# Fitting a helical minibinder to a Coprobacter sorting domain

The target is a T9SS type A sorting domain-containing protein from Coprobacter, possibly just one domain of the full protein.

Target sequence: MALGLISAFNSFFTSDTKIRYTLSEDVVNANLYIYNMQGTQIKNISGLSGGAGVITINGRELKAGMYIYTLIADGKEVDTKRMILTD

The starting design is a 94-residue minibinder: SEVEEVADALFDKLVEKVREILKDAPKVRRKVLSILRSKMKGQIKSLVKIVRKELKEENGGELDELEFQEILQEQYEIFEAKAEELVEEEKEDS

The two are predicted to dock like this:
């Protein structure tokens, strides 16, 4: 039973945002897609593999706002959540 | 303002959680609460402002109160988890 767990939070000490995820160990390919609230794809982070991982988004890459992020593993949507990035 | 009142309520709830977790460790509690006040309180206020603005823009200038509270509860749980990580980090340092 594979579980995608996505959480995103601005760092206390930097403007970076960390996204935590967990995928089944047998996952071969995974991507994280980030969209603005209008549905525009802002970012595609590829090359994620099975197991637990952390993605860091540099504070200069995305403006403050509300976003949707979606984890796709081996062609299937695993999880979709909203995140709020603050300055 | 409404944003500040909501943000203060969320932060106060978090402070009460930390006080309970660290009820027997006043030195660690004081340090954790200081970091939360300096680093997280402002983040909560900014988040409330952003969510309120985005939801109003999505809904023609009106705030869907149910959706607002659902998002705030979701985000509170994230802040809570982060505060708990800080608690564990400060316990290891003490």
């Amino acid at each position: 039973m594979a579980l995608g767990l996505i959480s995103a939070f601005n760092s206390f000490f930097t403007s970076d945002t960390k996204i935590r995820y967990t995928l089944s160990e047998d996952v071969v390919n995974a991507n994280l897609y980030i969209y603005n609230m209008q549905g525009t794809q802002i970012k595609n982070i590829s090359g994620l593999s099975g197991g637990a991982g952390v993605i860091t988004i540099n504070g200069r890459e995305l403006k403050a706002g509300m976003y949707i992020y979606t984890l796709i593993a081996d062609g299937k949507e695993v999880d979709t959540k909203r995140m709020i990035l603050t300055d | 303002s409404e944003v500040e009142e909501v943000a203060d309520a969320l932060f106060d709830k978090l402070v009460e959680k930390v006080r309970e977790i660290l009820k027997d460790a006043p030195k660690v509690r004081r340090k954790v609460l200081s970091i939360l006040r300096s680093k997280m309180k402002g983040q909560i206020k900014s988040l409330v402002k952003i969510v309120r603005k985005e939801l109003k823009e999505e809904n023609g200038g009106e705030l869907d109160e149910l959706e607002f509270q659902e998002i705030l509860q979701e985000q509170y749980e994230i802040f809570e988890a982060k505060a708990e990580e800080l608690v564990e980090e400060e316990k290891e340092d003490s």

The site spans several target strands and loops, with an aromatic patch (Phe9, Phe12, Phe13), a greasy stretch (Met37, Met66, Ile84) and basic side chains (Lys18, Arg20, Lys81, Arg82). The binder meets it with helices 2 and 3. Each candidate mutates the best design so far, called the parent. All structures and binding outcomes here are computed, and none is measured.

## The aromatic patch

What happens with Ile35Leu, Lys39Ile and Ser46Val? In helix 2, Lys39 lies against target Phe12 and Phe13, Ser46 meets target Thr86, and Ile35 has no steady partner. Predicted binding is reduced, and no reliable pose emerges. Isoleucine may lack lysine's reach across the rings, though any of the mutations could be responsible.

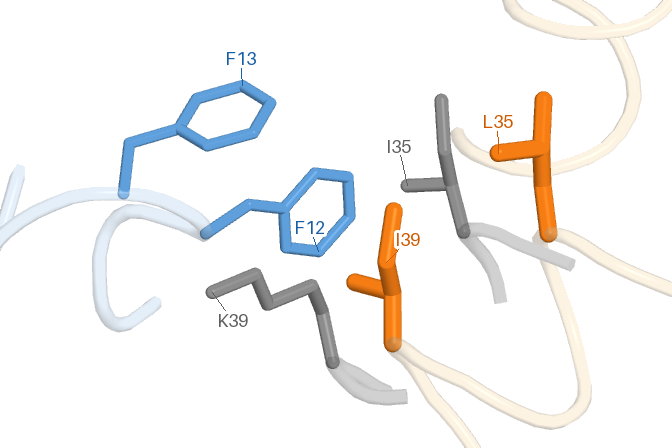
Lys39Ile and Ile35Leu beside target Phe12 and Phe13, with old side chains gray, new ones orange and target residues blue. Only one of the repeated predictions is pictured each time, with dashes for its possible hydrogen bonds; some don't hold up in repeat predictions, and the text doesn't count them.

How about Leu55Glu with Lys82Phe? Leu55 grazes target Met66, while Lys82 rests on target Phe9 and Phe12, near the like-charged Arg20. The pair is expected to hurt. With the binder's placement uncertain, one can only suspect that a rigid ring fits less well than flexible lysine, or that Met66 disfavors a new charge.

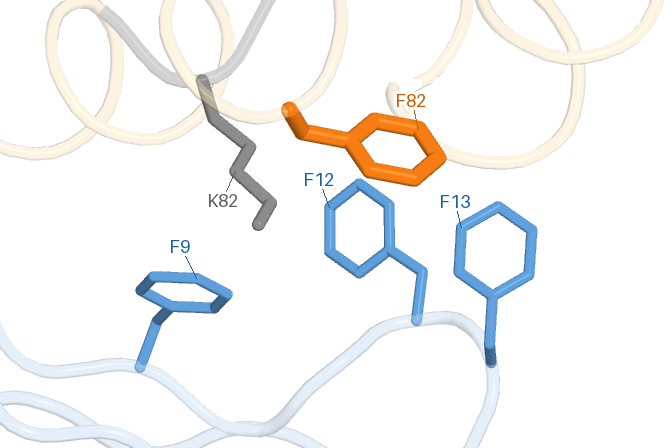
Lys82Phe with target Phe9, Phe12 and Phe13.

## Around target Met66, Arg82 and Ile84

Is there room for Glu54Tyr, Ile71Tyr and Glu74Tyr? Glu54 contacts target Met66, Ile71 leans on target Arg82, and Glu74 forms a salt bridge with that arginine. This candidate comes out far behind in the prediction, without a dependable pose. Added bulk and the loss of an acid are both plausible causes.

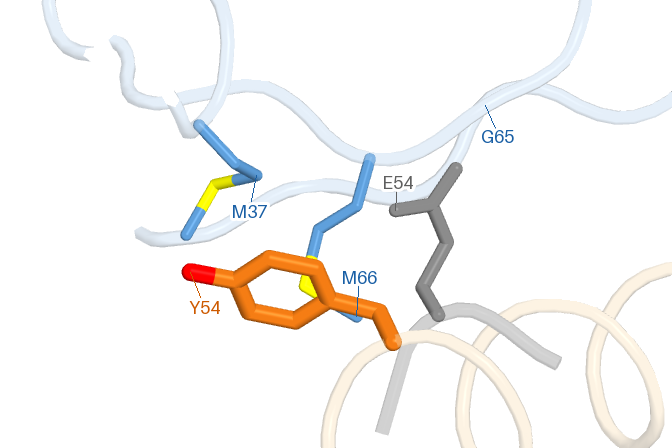
Glu54Tyr with target Met37, Gly65 and Met66.

What do Leu47Ile, Leu66Ala and Ile78Ser bring? Leu47 sits on target Ile84 and Ile78 on target Phe9; binder Leu66 has no regular contact. Predicted binding is improved, making this the parent. Ile47 keeps its partner, Ser78 brushes target Ser7 and Ala8, and binder Glu67 gains a salt bridge to Arg82. The smaller serine may let helix 3 settle against the strand.

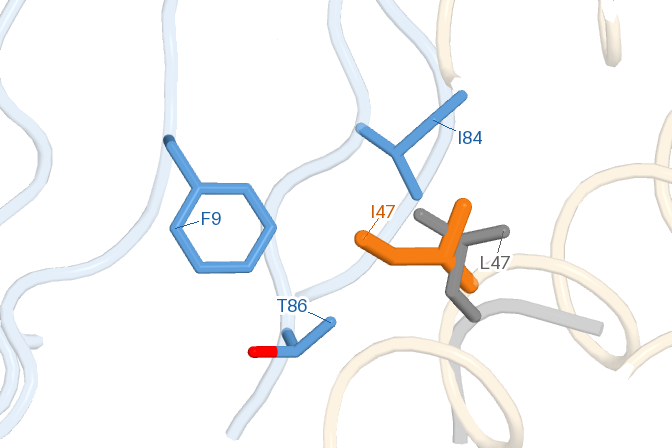
Leu47Ile with target Phe9, Ile84 and Thr86.

## The margins and the middle

Do Glu58Asn and Leu86Ile matter? Glu58 only skims target Met37, and Leu86 is similarly light on target Phe12. The mutations are predicted to be very damaging, leaving no trustworthy pose. Such faint contacts do not explain the drop, although both replacements are less favorable in a helix.

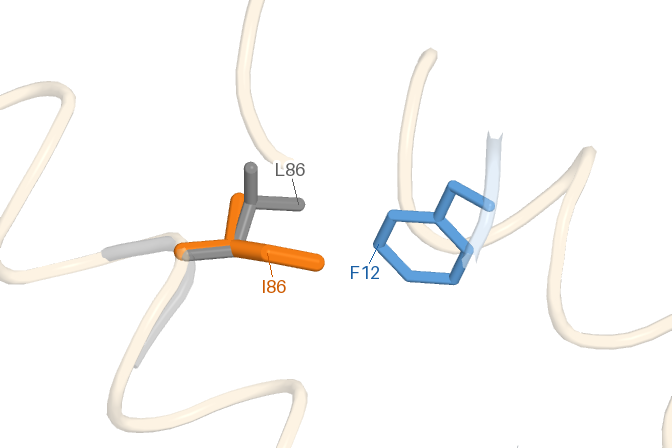
Leu86Ile near target Phe12, with the variant laid onto the parent's pose.

What follows from Ile50His and Glu70Asp? Ile50 nestles against target Gly65, Ile84 and Thr86, and Glu70 just reaches target Arg82. Predicted binding is reduced. His50 meets target Met66 instead, Asp70 loses touch, and binder Glu74 gives up its salt bridge. Despite new contacts elsewhere, a polar ring probably suits this greasy spot less well than isoleucine.

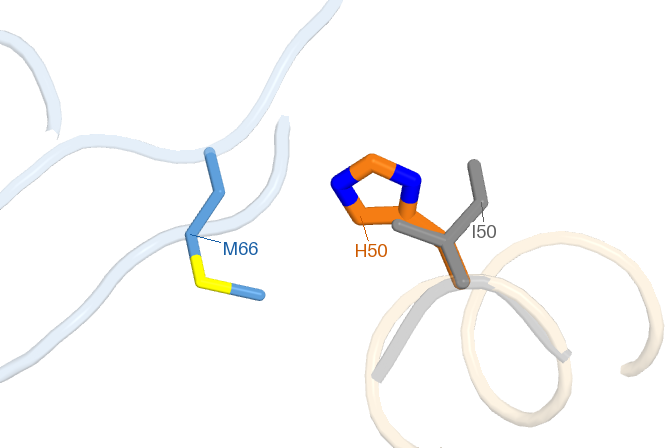
Ile50His and target Met66, with the parent laid onto the new pose.

## Along the target strands

How do Gln43Glu, Phe68Tyr and Ala81Val fare? Gln43 hydrogen-bonds to the backbone of target Ser11, Ala81 grazes target Ser7, and Phe68 has no steady contact. The set is expected to help greatly and is carried forward. Val81 presses on Ser7 and Phe9, and binder Lys82 hydrogen-bonds to the backbone of target Asn10. Glu43 only brushes the target and Tyr68 stays clear, so valine filling a gap is an appealing but unisolated explanation.

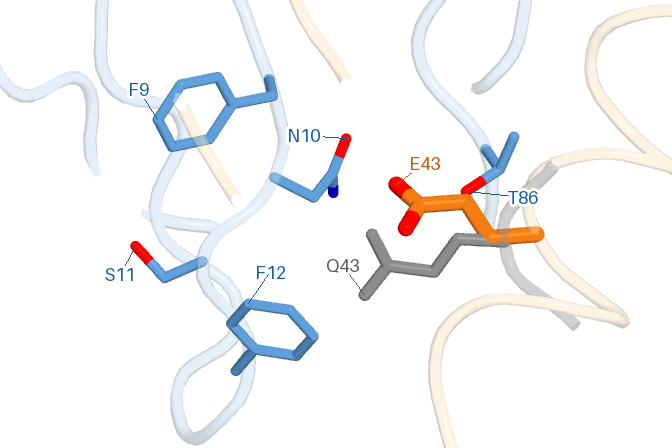
Gln43Glu with target Asn10, Ser11 and Thr86.

What about Glu16Ala and Ile71Val? Glu16, in helix 1, makes no lasting contact, while Ile71 touches target Arg82. The candidate comes out ahead in the prediction and becomes the parent. Val71 stays on Arg82, binder Leu55 now packs against target Met66, and binder Glu77 pairs with target Lys81. Trimming position 71 may allow a closer fit.

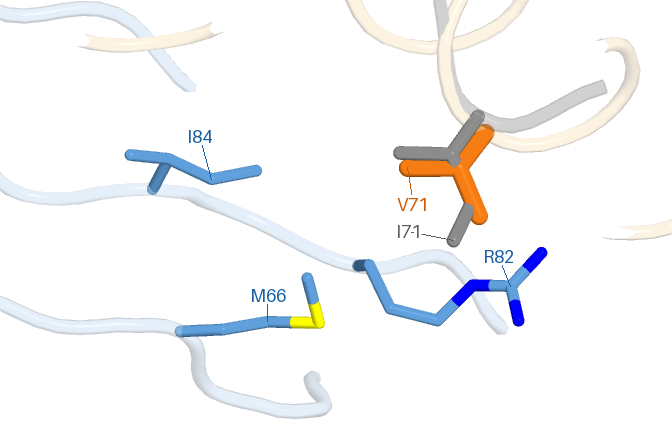
Ile71Val with target Met66, Arg82 and Ile84.

Where do Glu58Asp, Glu74Leu and Glu77Ala lead? Glu58 rests on target Met37. Glu74 touches target Lys81 and holds Arg82 by both charge and backbone, while Glu77 bridges to Lys81. Predicted binding is sharply reduced. Asp58 keeps Met37, but Leu74 only packs on Lys81, Ala77 detaches, and binder Glu70 loses its bridge to Arg82. Stripping acids from this basic strand is the likely cost.

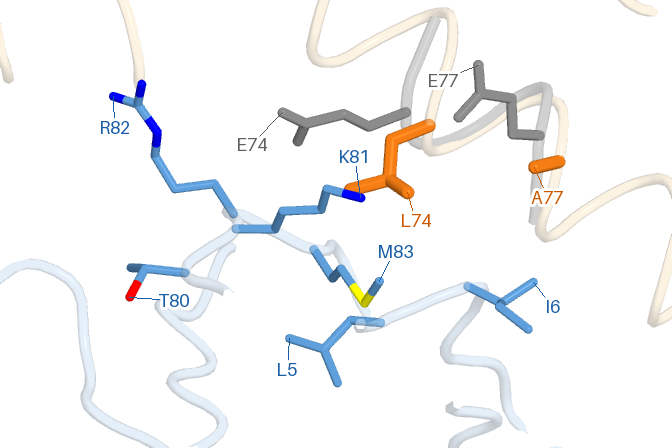
Glu74Leu and Glu77Ala with target Lys81 and Arg82.

## Helix 2, from target Asn10 to Met37

What is the effect of Glu43Val, Glu58Leu and Glu67Asp? In the parent, Glu43 hydrogen-bonds to target Asn10, Glu58 lies on target Met37, and Glu67 pairs with target Arg82. The trio is expected to hurt badly. Leu58 keeps Met37, but valine cannot make the hydrogen bond and the shorter Asp67 loses its salt bridge. Those polar losses may explain the result.

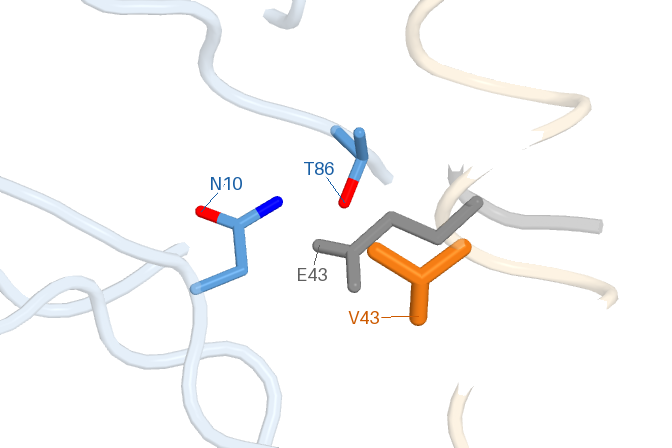
Glu43Val with target Asn10 and Thr86.

And if Glu58Leu comes with Val51Ala? Val51 packs against target Ile84, and Glu58 against target Met37. This pairing is predicted to be advantageous and becomes the parent. Leu58 offers Met37 a nonpolar partner, while Ala51 only grazes Met66 and Ile84. Binder Gln75 gains a hydrogen bond to the Ile84 backbone and Val71 reaches Met66, suggesting closer seating, although Glu43 releases Asn10. Leu58 alone therefore seems unlikely to explain the previous setback.

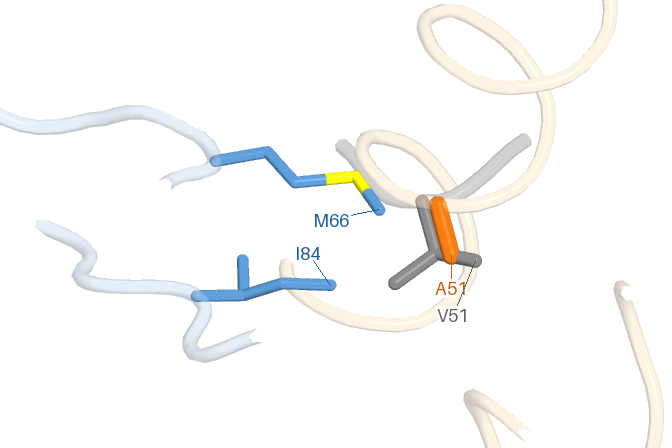
Val51Ala with target Met66 and Ile84.

What comes of Leu36Thr, Glu43Lys and Glu77Leu? Leu36 contacts target Phe12, Glu43 skims target Thr86, and Glu77 bridges to target Lys81. The candidate falls far behind in the prediction. Lys43 hydrogen-bonds to Thr86, but Thr36 and Leu77 have no steady partners, and binder Ile35 leaves the aromatic patch. The new bond apparently cannot offset the lost packing and charge pairing.

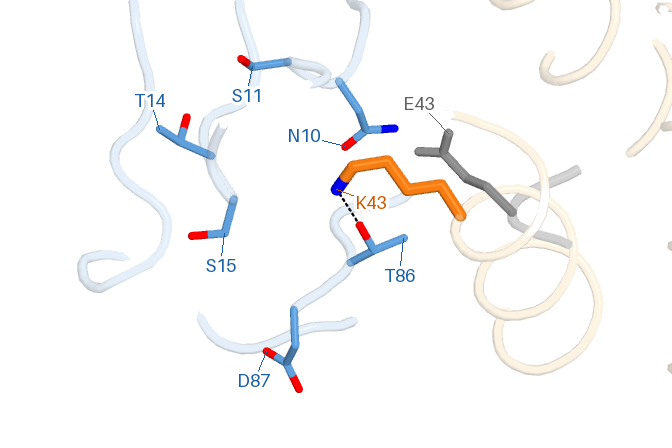
Glu43Lys with target Asn10, Ser11 and Thr86.

## Across the phenylalanines and the strand edge

Can the site take Met40Trp and Val81Ile? Met40 lies on target Phe12, and Val81 on target Ser7 and Phe9. Predicted binding is reduced. Trp40 retains Phe12, but Ile81 loses Phe9, and binder Gln75 drops its bond to the Ile84 backbone. The larger side chains may nudge the helices out of position.

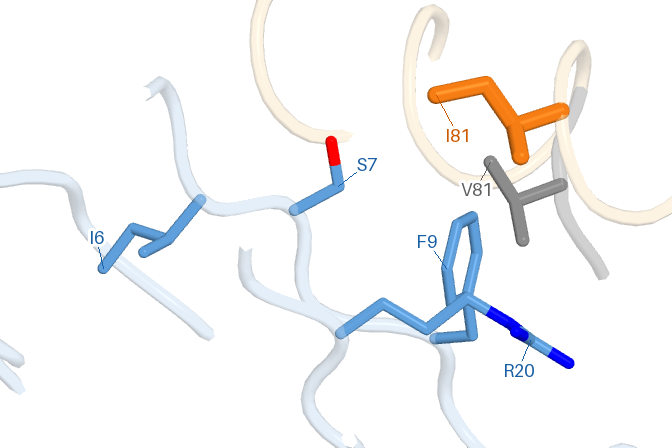
Val81Ile with target Ser7 and Phe9.

How does Met40Leu do alongside Gln75Trp? Met40 touches target Phe12, while Gln75 packs on target Ile84 and hydrogen-bonds to the backbone of Arg82 and Ile84. The pair is predicted to be highly damaging. Leu40 hardly reaches Phe12, and Trp75 has no stable contact. Tryptophan probably cannot replace an amide that both donates and accepts hydrogen bonds along a strand edge.

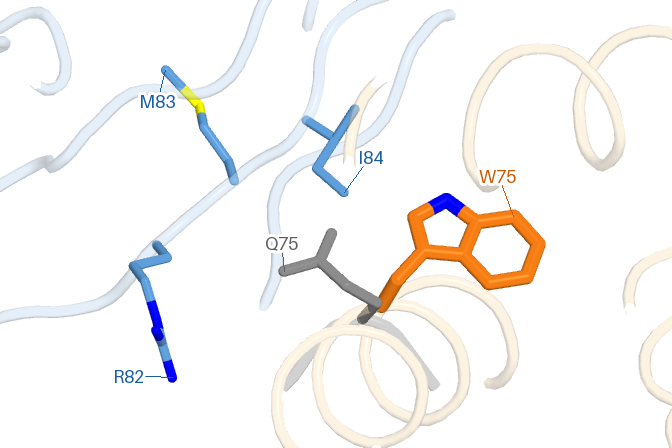
Gln75Trp with target Arg82, Met83 and Ile84.

What do Glu43Lys, Ala51Val and Glu54Ile do together? Glu43 lightly touches target Thr86, Ala51 grazes target Met66 and Ile84, and Glu54 rests on Met66. Predicted binding is greatly reduced. Lys43 again bonds to Thr86, Val51 presses on Met66 and Ile84, and Ile54 adds target Gly65. Yet binder Val71 loses Met66 and Gln75 loses the Ile84 backbone, so extra bulk on helix 2 may prop helix 3 away.

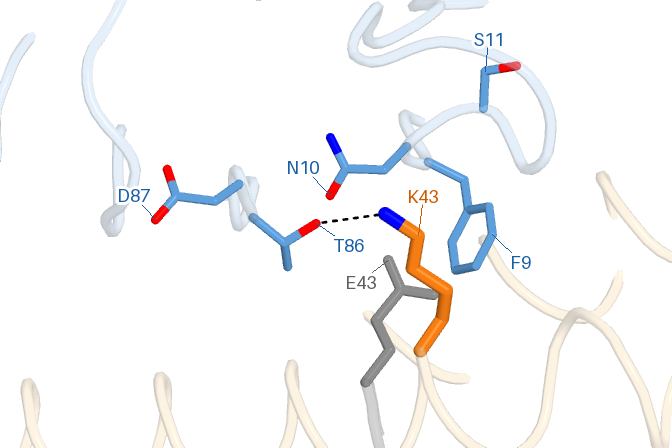
Glu43Lys with target Asn10, Ser11 and Thr86.

## The ends of the interface

What changes with Leu58Gly and Lys82Ala? Leu58 covers target Met37; Lys82 spans target Phe9 and Phe12 and bonds to the Asn10 backbone. These mutations are expected to hurt. Gly58 loses contact and Ala82 keeps only Phe9. Binder Leu86 and Glu89 pick up Phe13, apparently too little compensation, and glycine may also loosen the helix.

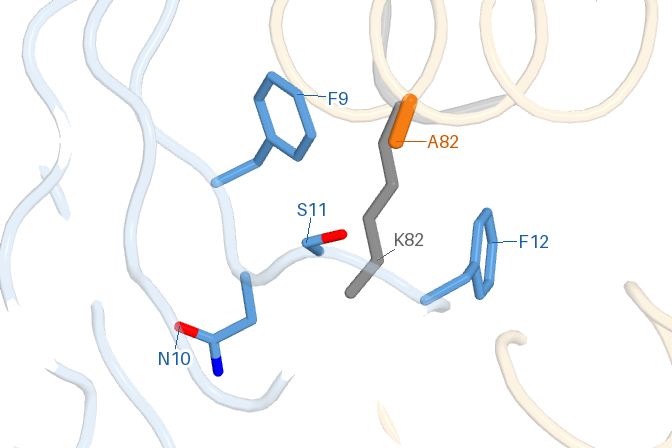
Lys82Ala with target Phe9, Asn10 and Phe12.

What is the verdict on Glu5Arg, Glu54Thr and Glu92Ala? Only Glu54 has a steady partner, target Met66. The candidate comes out far behind in the prediction and cannot be placed reliably. Every replacement of Glu54 accompanies a large drop, hinting that its long, flexible side chain matters, though it is never changed alone.

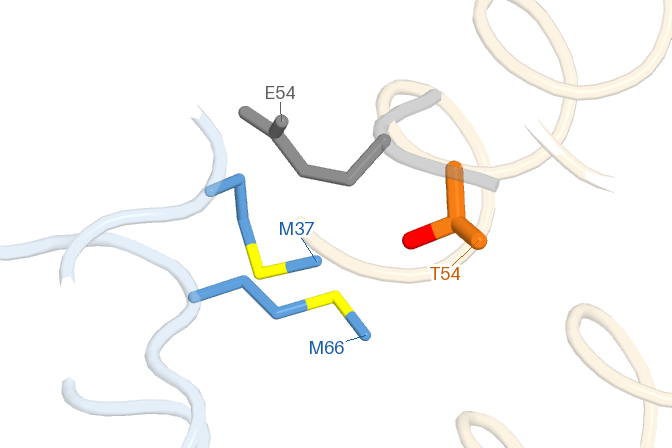
Glu54Thr near target Met37 and Met66, with the variant laid onto the parent's pose.

## What this target wants

The best design is the candidate that introduces Val51Ala and Glu58Leu, inheriting Glu16Ala, Gln43Glu, Leu47Ile, Leu66Ala, Phe68Tyr, Ile71Val, Ile78Ser and Ala81Val. Its predicted binding is much improved over the start, and its interface is modelled with confidence.

Final sequence: SEVEEVADALFDKLVAKVREILKDAPKVRRKVLSILRSKMKGEIKSIVKIARKELKELNGGELDEAEYQEVLQEQYESFEVKAEELVEEEKEDS

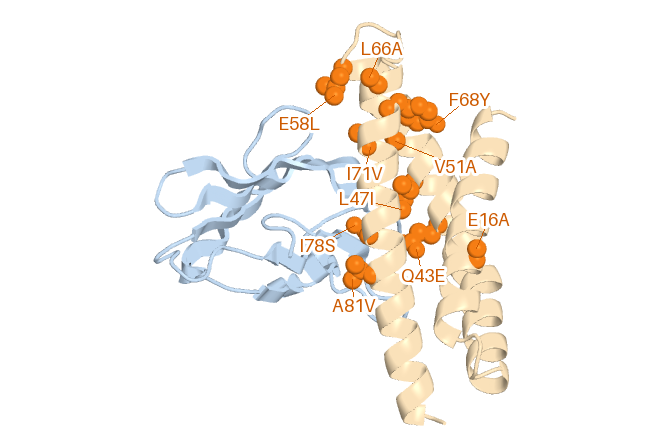
The final complex, with the target pale blue, the binder pale orange and side chains that differ from the start as orange spheres.

Because the mutations come in groups, preferences at single positions remain inferences. Over the target's phenylalanines, the predictions favor aliphatic packing from binder Ile35, Leu36, Met40, Val81 and Leu86, plus the long stems of Lys39 and Lys82. The greasy stretch suits binder Ile47, Ile50, Leu55 and Leu58, with Glu54 lying along target Met66. Small side chains at binder positions 51, 71 and 78 appear to allow close approach.

The favored polar contacts come from helix 3. Binder Glu70 and Glu74 pair with target Arg82, Glu77 with Lys81, and Glu85 with Lys18 and Arg20, while binder Gln75, Ser78 and Lys82 hydrogen-bond to target backbone.

The predictions argue against removing or shortening the acids facing target Lys81 and Arg82, replacing binder Glu43 or Glu54, and putting bulky rings into the contact face.